The surface covered in this example combines helical segments with a neighboring β-strand, and it mixes charged side chains with aromatic and aliphatic ones. It belongs to a YCII-related domain-containing protein from Bacteroidota, and the binder is a nanobody. All structures and binding effects described here are computed rather than measured.

Target sequence: MHFILTYNTVDRFNDRKMRFRKEHLELVREYYDTGILIMGGALLEPNDVAVLIFKCESPREVEQFITSDPYYKNGLINSFDIRPWSVAIGGKSAPN

Starting nanobody: DVQLVESGGGLVQPGGSLRLSCAASGDIAIISRNGWYRQAPGKQRELVATIREDGPPNYADSVKGRFTISRDNAKNTVYLQMNSLRPEDTAVYYCNAMVRNPSGSVRMYWGQGTLVTVSS

Folding the sequences together gives this model.
């Protein structure tokens, strides 16, 4: 099963995230290395949305990522959506 | 859609207690998690406590032993019992909820906030 997490980030997110960036990237690395997080990035123009793609059995695993994320814990995320995603092409998890 | 309404804020002296409530209404399938955040003037919003539908609560270090989150699933209401309040607990308190639909999608909703002032 695949899920798309969409983060809507706060104003001045790139400045405000700096003190939490190391911890955030450690979490991201952990989830990527286990094959749960497949891909993640930020939309540009404007730069106010992050998109992360998960391969897991339940949206609960995505919720666990979010609640562990220092960006979320420290109020840098205005809102999010998790949506199940039917993959037609691509979508193979990276082997670890 | 889901709507969250906080209540129970107010002015209280240091050492006092308040109980916040957050009632959810609308198109509610499953509330998979509830959370309380707070934002003091000039600071970023910070997580205070969370509780899952099927797990133990978690707390920020600054409130452990003083605050207790609980939920009443029959009323779709989450509570924050705040004891031994300190001036640094002064903030607008926001609740949120992660709502899981039968399709497997999850969306986060916020309340409007309730002000807690701890001052002599």
């Amino acid at each position: 099963m695949h899920f798309i997490l969409t983060y809507n980030t706060v104003d001045r997110f790139n400045d405000r995230k700096m003190r939490f960036r190391k911890e955030h990237l450690e979490l991201v690395r952990e989830y990527y290395d286990t094959g749960i997080l497949i891909m993640g990035g930020a939309l540009l123009e404007p730069n106010d949305v992050a998109v992360l793609i998960f391969k897991c059995e339940s949206p609960r695993e995505v919720e666990q990522f979010i609640t562990s994320d220092p960006y979320y814990k420290n109020g840098l995320i205005n809102s999010f959506d998790i949506r199940p995603w039917s993959v037609a092409i691509g979508g193979k998890s990276a082997p670890n | 859609d889901v709507q969250l309404v906080e209540s129970g804020g107010g002015l209280v002296q240091p050492g006092g207690s308040l109980r916040l409530s957050c009632a959810a209404s609308g198109d509610i399938a499953i509330i998979s998690r509830n959370g309380w955040y707070r934002q003091a003037p000039g600071k970023q919003r910070e997580l205070v406590a969370t509780i899952r539908e099927d797990g133990p609560p978690n707390y920020a270090d600054s409130v452990k032993g003083r605050f207790t989150i609980s939920r009443d699933n029959a009323k779709n209401t989450v509570y924050l019992q705040m004891n031994s309040l300190r001036p640094e607990d002064t903030a607008v308190y926001y609740c949120n909820a992660m709502v899981r639909n039968p399709s497997g999608s999850v969306r986060m909703y916020w309340g409007q906030g309730t002000l807690v002032t701890v001052s002599s």

Numbering runs sequentially along each chain, without an antibody scheme. Each trial mutates the working design, the best nanobody so far, and is compared with it.

Trial 1 makes S105E in CDR3, which is predicted to impair binding. The serine rests against target R83, so glutamate might seem a natural partner. Yet the model cannot place the variant reliably, and the contacts do not explain why. A nearby opposite charge does not guarantee a useful salt bridge.

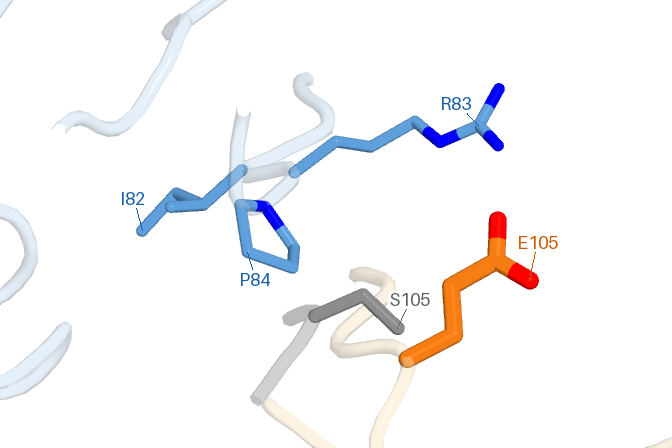
S105E laid onto the earlier design's pose near target I82, R83 and P84, with the old side chain gray, the new one orange and target residues blue. The close-ups each come from a single predicted structure, whose polar contacts are dashed; the discussion ignores those that don't recur across predictions.

Trial 2 pairs S32D with V106A and scores below the working design. In CDR1, S32 hydrogen-bonds to target E63, which aspartate could repel. In CDR3, V106 lies against target P59, E63 and I82, where alanine would fill less space. The variant's pose is uncertain, and either mutation could be responsible.

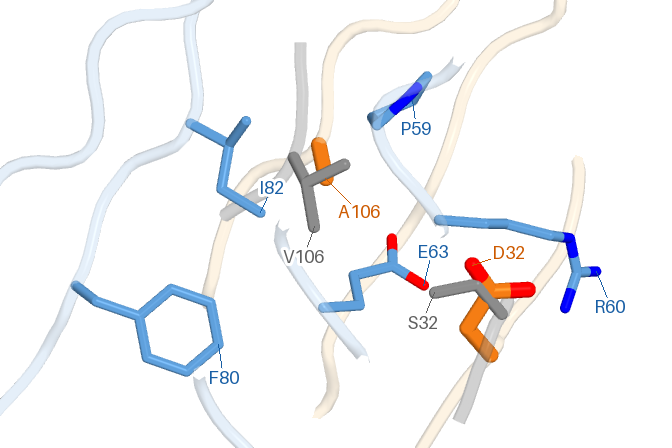
V106A and S32D beside target P59, R60, E63, F80 and I82.

With D54S and S105D, trial 3 is less likely to bind, by the model. Serine cannot keep the salt bridge from D54 in CDR2 to target R60, and an acid again replaces the serine next to target R83. Both are plausible costs, though no dependable pose emerges.

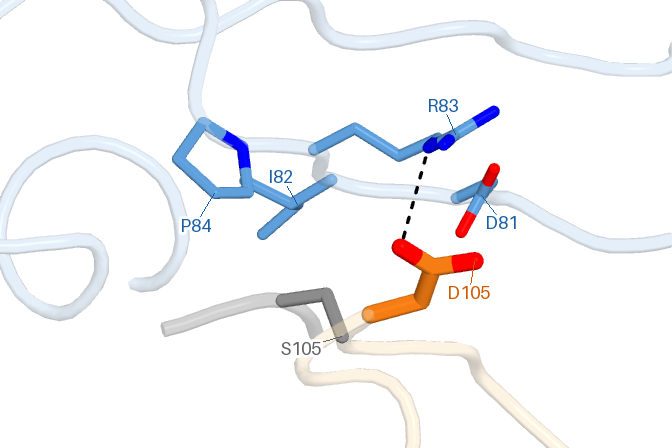
S105D with target D81, I82, R83 and P84.

In trial 4, M108L is computed to be favorable. This CDR3 methionine touches target Y72, S79 and F80, while leucine keeps close contact only with F80. The branched, less flexible side chain may fit that aromatic ring better, despite having fewer neighbors. L108 enters the working design.

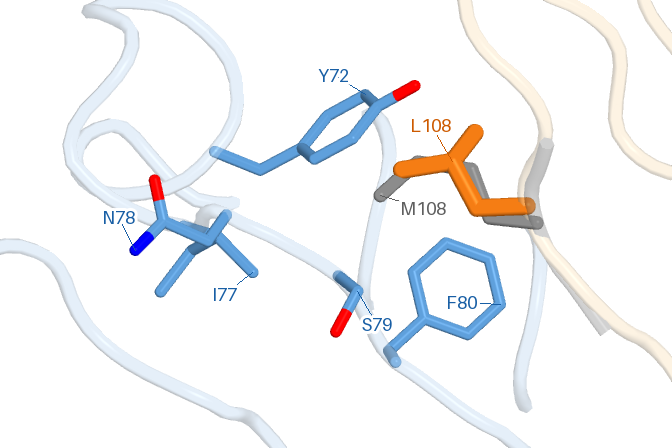
M108L among target Y72, I77, N78, S79 and F80.

Trial 5 tests V106I, and the variant scores below the working design. Besides its side-chain contacts, V106 forms a backbone hydrogen bond with target I82 on the strand. Isoleucine's extra carbon may crowd this arrangement, although the pose is too uncertain to show it.

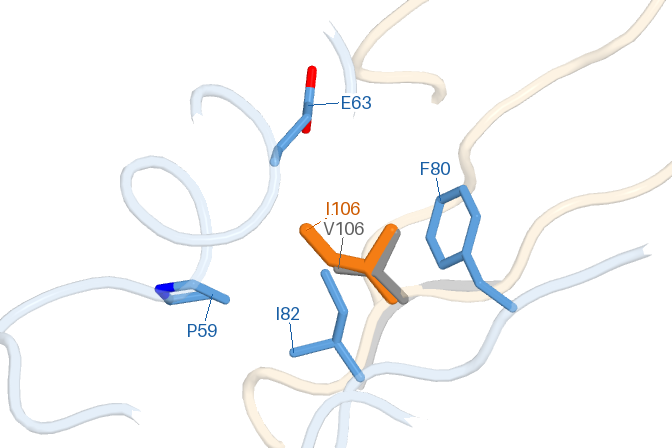
V106I near target P59, E63, F80 and I82.

Trial 6 combines S105D with R107V and is predicted to impair binding severely. In the working design, S105 only grazes target I82, R83 and P84, and its CDR3 neighbor R107 brushes target F80 and D81. The pair removes a positive charge and adds a negative one near acidic D81, which may matter, but the variant has no trustworthy placement.

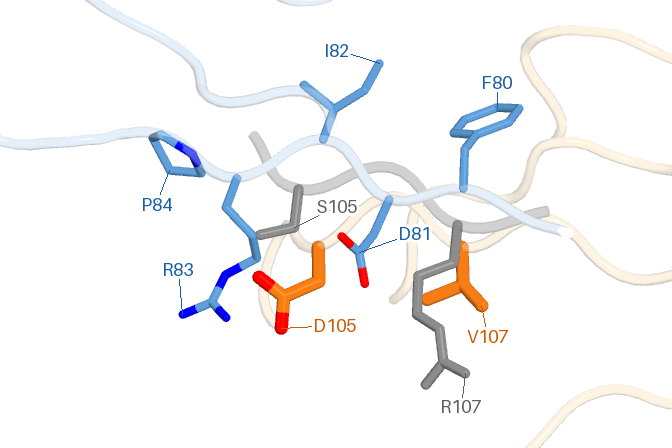
S105D and R107V laid onto the earlier design's pose, by target F80, D81, I82, R83 and P84.

V106T and L108M, in trial 7, are computed to be strongly unfavorable. Threonine has roughly valine's shape but brings a hydroxyl toward nonpolar target P59 and I82. Methionine undoes the earlier gain beside target F80. The model finds no convincing pose, and the two costs may add up.

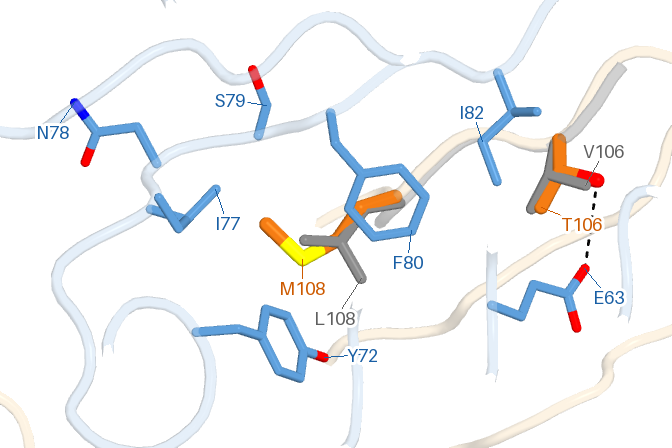
V106T and L108M with target E63, Y72, I77, N78, S79, F80 and I82.

Trial 8 makes R33K in CDR1 and is much less likely to bind, by the model. R33 lies along target E63 and T67, forming a salt bridge with E63 and a hydrogen bond with target Q64. Lysine keeps the charge, yet the pose becomes unreliable, suggesting that charge alone is not what this position contributes.

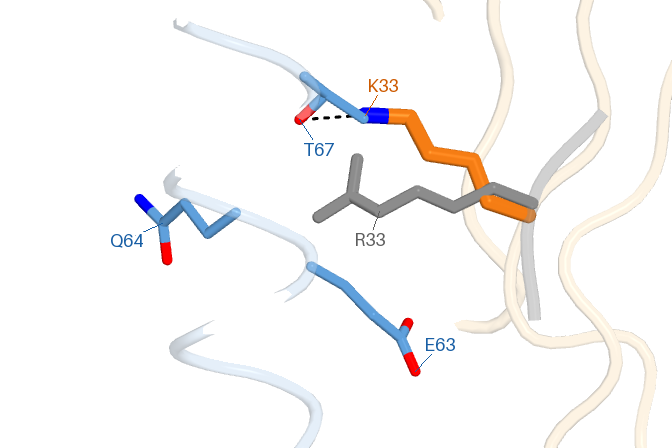
R33K beside target E63, Q64 and T67.

For S105T, trial 9, predicted binding is essentially unchanged. Like serine, threonine only skims target I82, R83 and P84, so its added methyl appears to have little to do. The working design keeps serine.

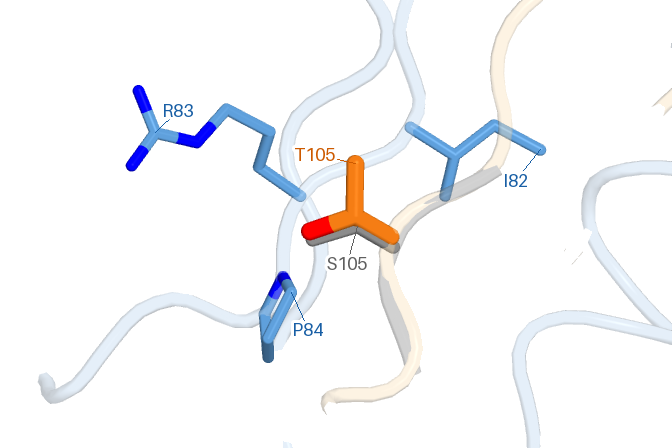
S105T next to target I82, R83 and P84.

Trial 10 joins R33K to S105Q and scores below the working design. It again gives up the arginine facing target E63, while lengthening the side chain near target R83. The pose is doubtful, and since R33K is unfavorable alone, the result says little about glutamine.

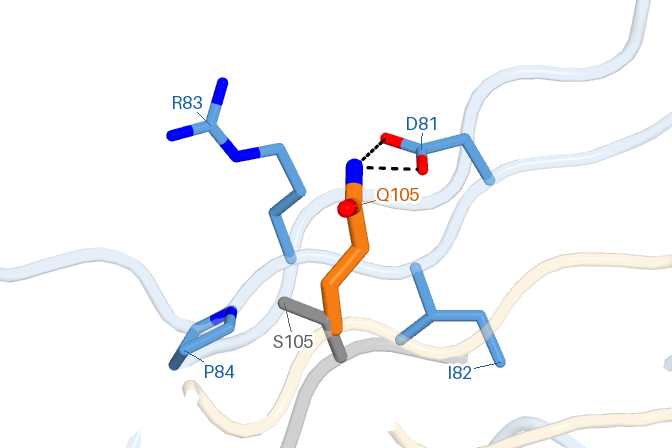
S105Q near target D81, I82, R83 and P84.

In trial 11, S32T with G104S is predicted to impair binding. Threonine preserves the hydrogen bond to target E63, and the new CDR3 serine, like glycine, makes only glancing contact with target F3, P59, I82 and P84. Elsewhere, S105 settles against target R83, but R33 loosens against E63, and framework R45 and L47 lose backbone hydrogen bonds to target G75 and K73. A shift of the whole nanobody may account for the decline.

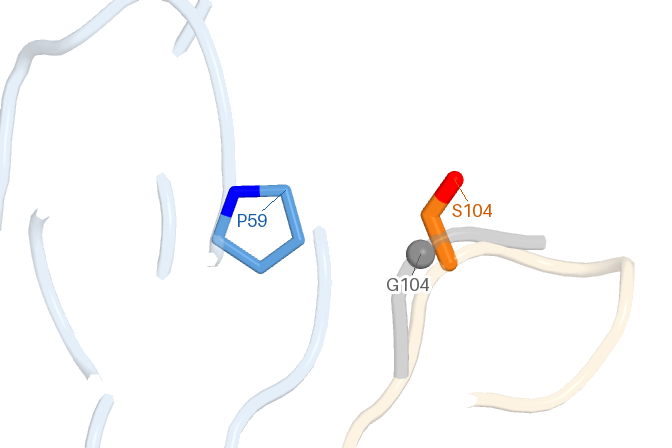
G104S with target P59.

Trial 12 introduces M98F and S105T, making a variant that is more likely to bind, by the model. In CDR3, phenylalanine retains methionine's contacts with target E63, Y72 and F80 and also reaches target I66 and T67. L108 gains a backbone hydrogen bond with F80, although R33, R45 and L47 each lose some contact. Because S105T alone was neutral, the likely source is the ring filling a largely hydrophobic patch. Both mutations are kept.

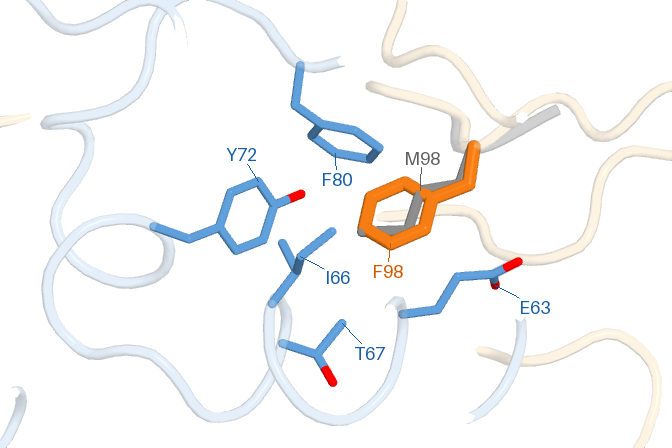
M98F among target E63, I66, T67, Y72 and F80.

N58D in CDR2 and P102Y in CDR3 make up trial 13, which scores above the working design. Neither position touches the target steadily, before or after. T105 moves against target R83, R107 leaves that like charge, and V106 draws away from target E63. The effect may be indirect, as the contacts do not clearly explain it. The pair is carried forward.

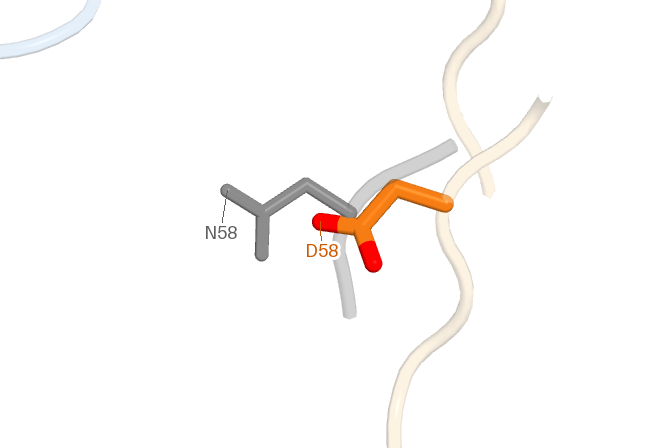
N58D, with no target residue close enough to be drawn.

Trial 14, S32A with F98L, is computed to be highly unfavorable. Alanine cannot hydrogen-bond to target E63, and leucine offers less surface than phenylalanine to target T67, Y72 and F80. Either loss could explain why the model no longer places the nanobody with confidence.

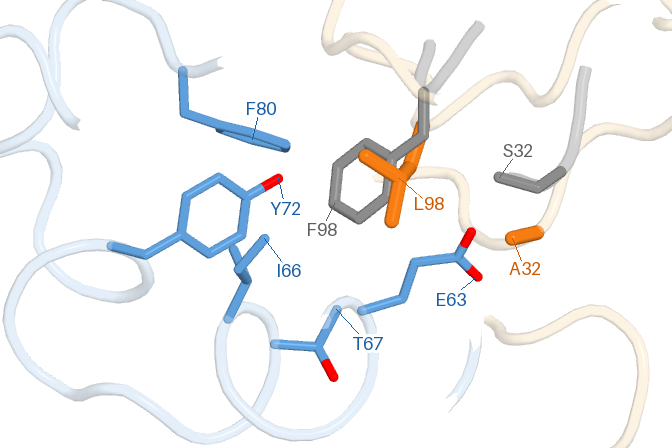
F98L and S32A with target E63, I66, T67, Y72 and F80.

In trial 15, F98K and R107P score far below the working design. Lysine would put a charge against aromatic target Y72 and F80. Proline removes the salt bridge R107 now makes with target D81 and could distort the backbone running along the strand. The pose is unresolved, so these remain inferences.

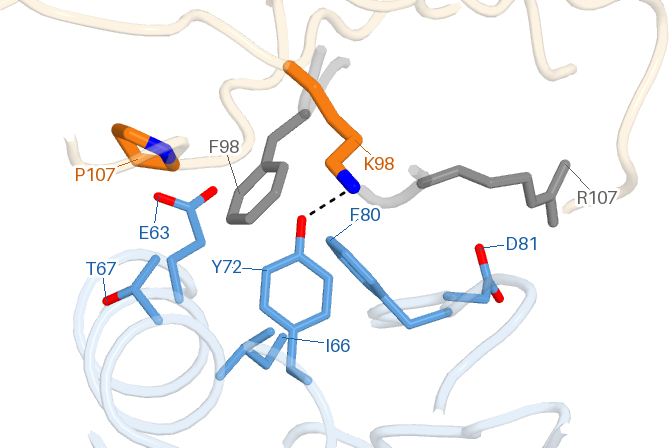
F98K and R107P near target E63, I66, T67, Y72, F80 and D81.

Trial 16 brings R33V together with E53D and is predicted to improve binding. By this stage R33 only leans on target T67, a contact valine also makes, and neither acid at CDR2 position 53 engages the target steadily. Framework Y37 gains a hydrogen bond to the backbone of target Y72, L47 meets target K73, and F98 regains target I66. Meanwhile T105 eases off target R83 and R107 loses its salt bridge. The nanobody may sit better against the helices, though neither mutation can be credited alone. Both join the working design.

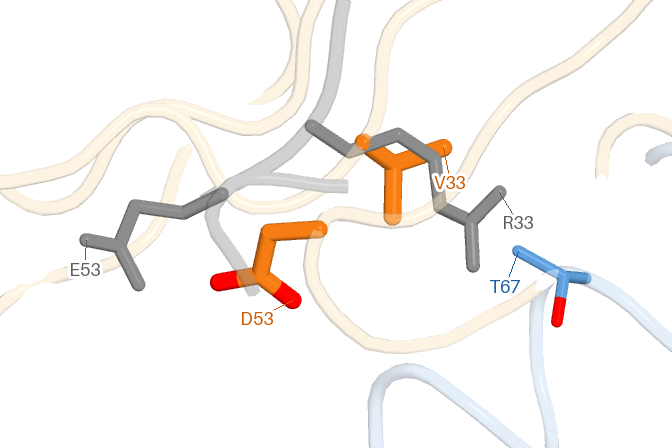
R33V and E53D, with target T67.

V33P, in trial 17, leaves the nanobody far less likely to bind, by the model. Proline hardly reaches target T67, and neighboring S32 loses its hydrogen bond to target E63. The rigid ring probably reshapes CDR1, a cost that the return of R107's salt bridge to target D81 does not offset.

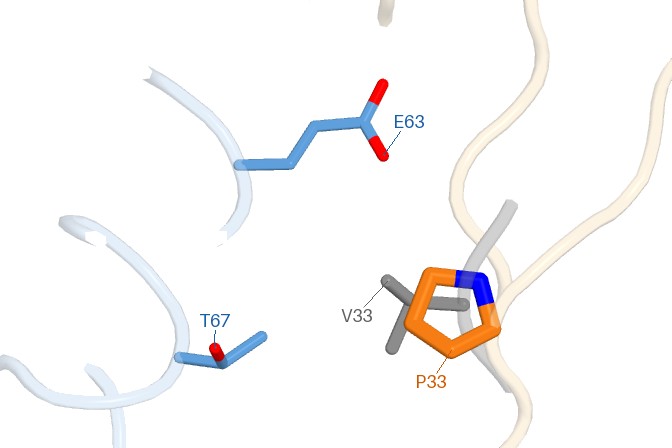
V33P beside target E63 and T67.

Trial 18 makes D54Y and V106Y, which are predicted to impair binding greatly. Y54 still touches target R60 but cannot form the salt bridge. Y106 keeps valine's contacts and adds a hydrogen bond to target E63, while nearby R100 loses contact with target P59. The lost charge pair or the added bulk may outweigh the new bonds, which also include ones from L47 and R107.

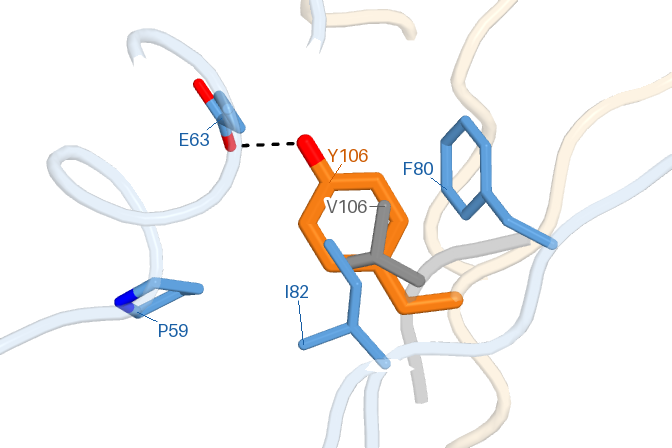
V106Y near target P59, E63, F80 and I82.

The best design overall is that of trial 16, carrying R33V, E53D, N58D, M98F, P102Y, S105T and M108L. It scores far above the starting nanobody, and its interface is modelled with confidence.

Final nanobody: DVQLVESGGGLVQPGGSLRLSCAASGDIAIISVNGWYRQAPGKQRELVATIRDDGPPDYADSVKGRFTISRDNAKNTVYLQMNSLRPEDTAVYYCNAFVRNYSGTVRLYWGQGTLVTVSS

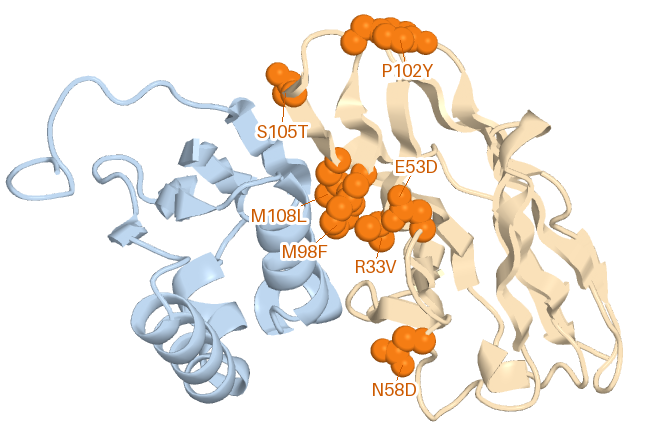
The final complex, with the target pale blue, the binder pale orange and side chains that differ from the start as orange spheres.

For this target, the predictions favor a hydrophobic center: phenylalanine at binder position 98 against target I66, T67, Y72 and F80, with leucine at 108 alongside. They favor valine at 106 against target P59 and I82, as every variant replacing it fares worse. Backbone hydrogen bonds from 106 and 108 hold CDR3 along the target strand.

Around that center, the preferred binder has serine at 32 for target E63, aspartate at 54 for target R60, and arginine at 107 near target D81. Valine at 33 covers target T67, and serine or threonine suits 105. Unmutated Y37 and N96 hydrogen-bond to target Y72, and W110 to the backbone of target N78.

The predictions argue against acids at 105, lysine or proline at 33, and resizing 106. More tentatively, since these come only from paired mutations, they discourage leucine or lysine at 98 and giving up the charge at 54 or 107.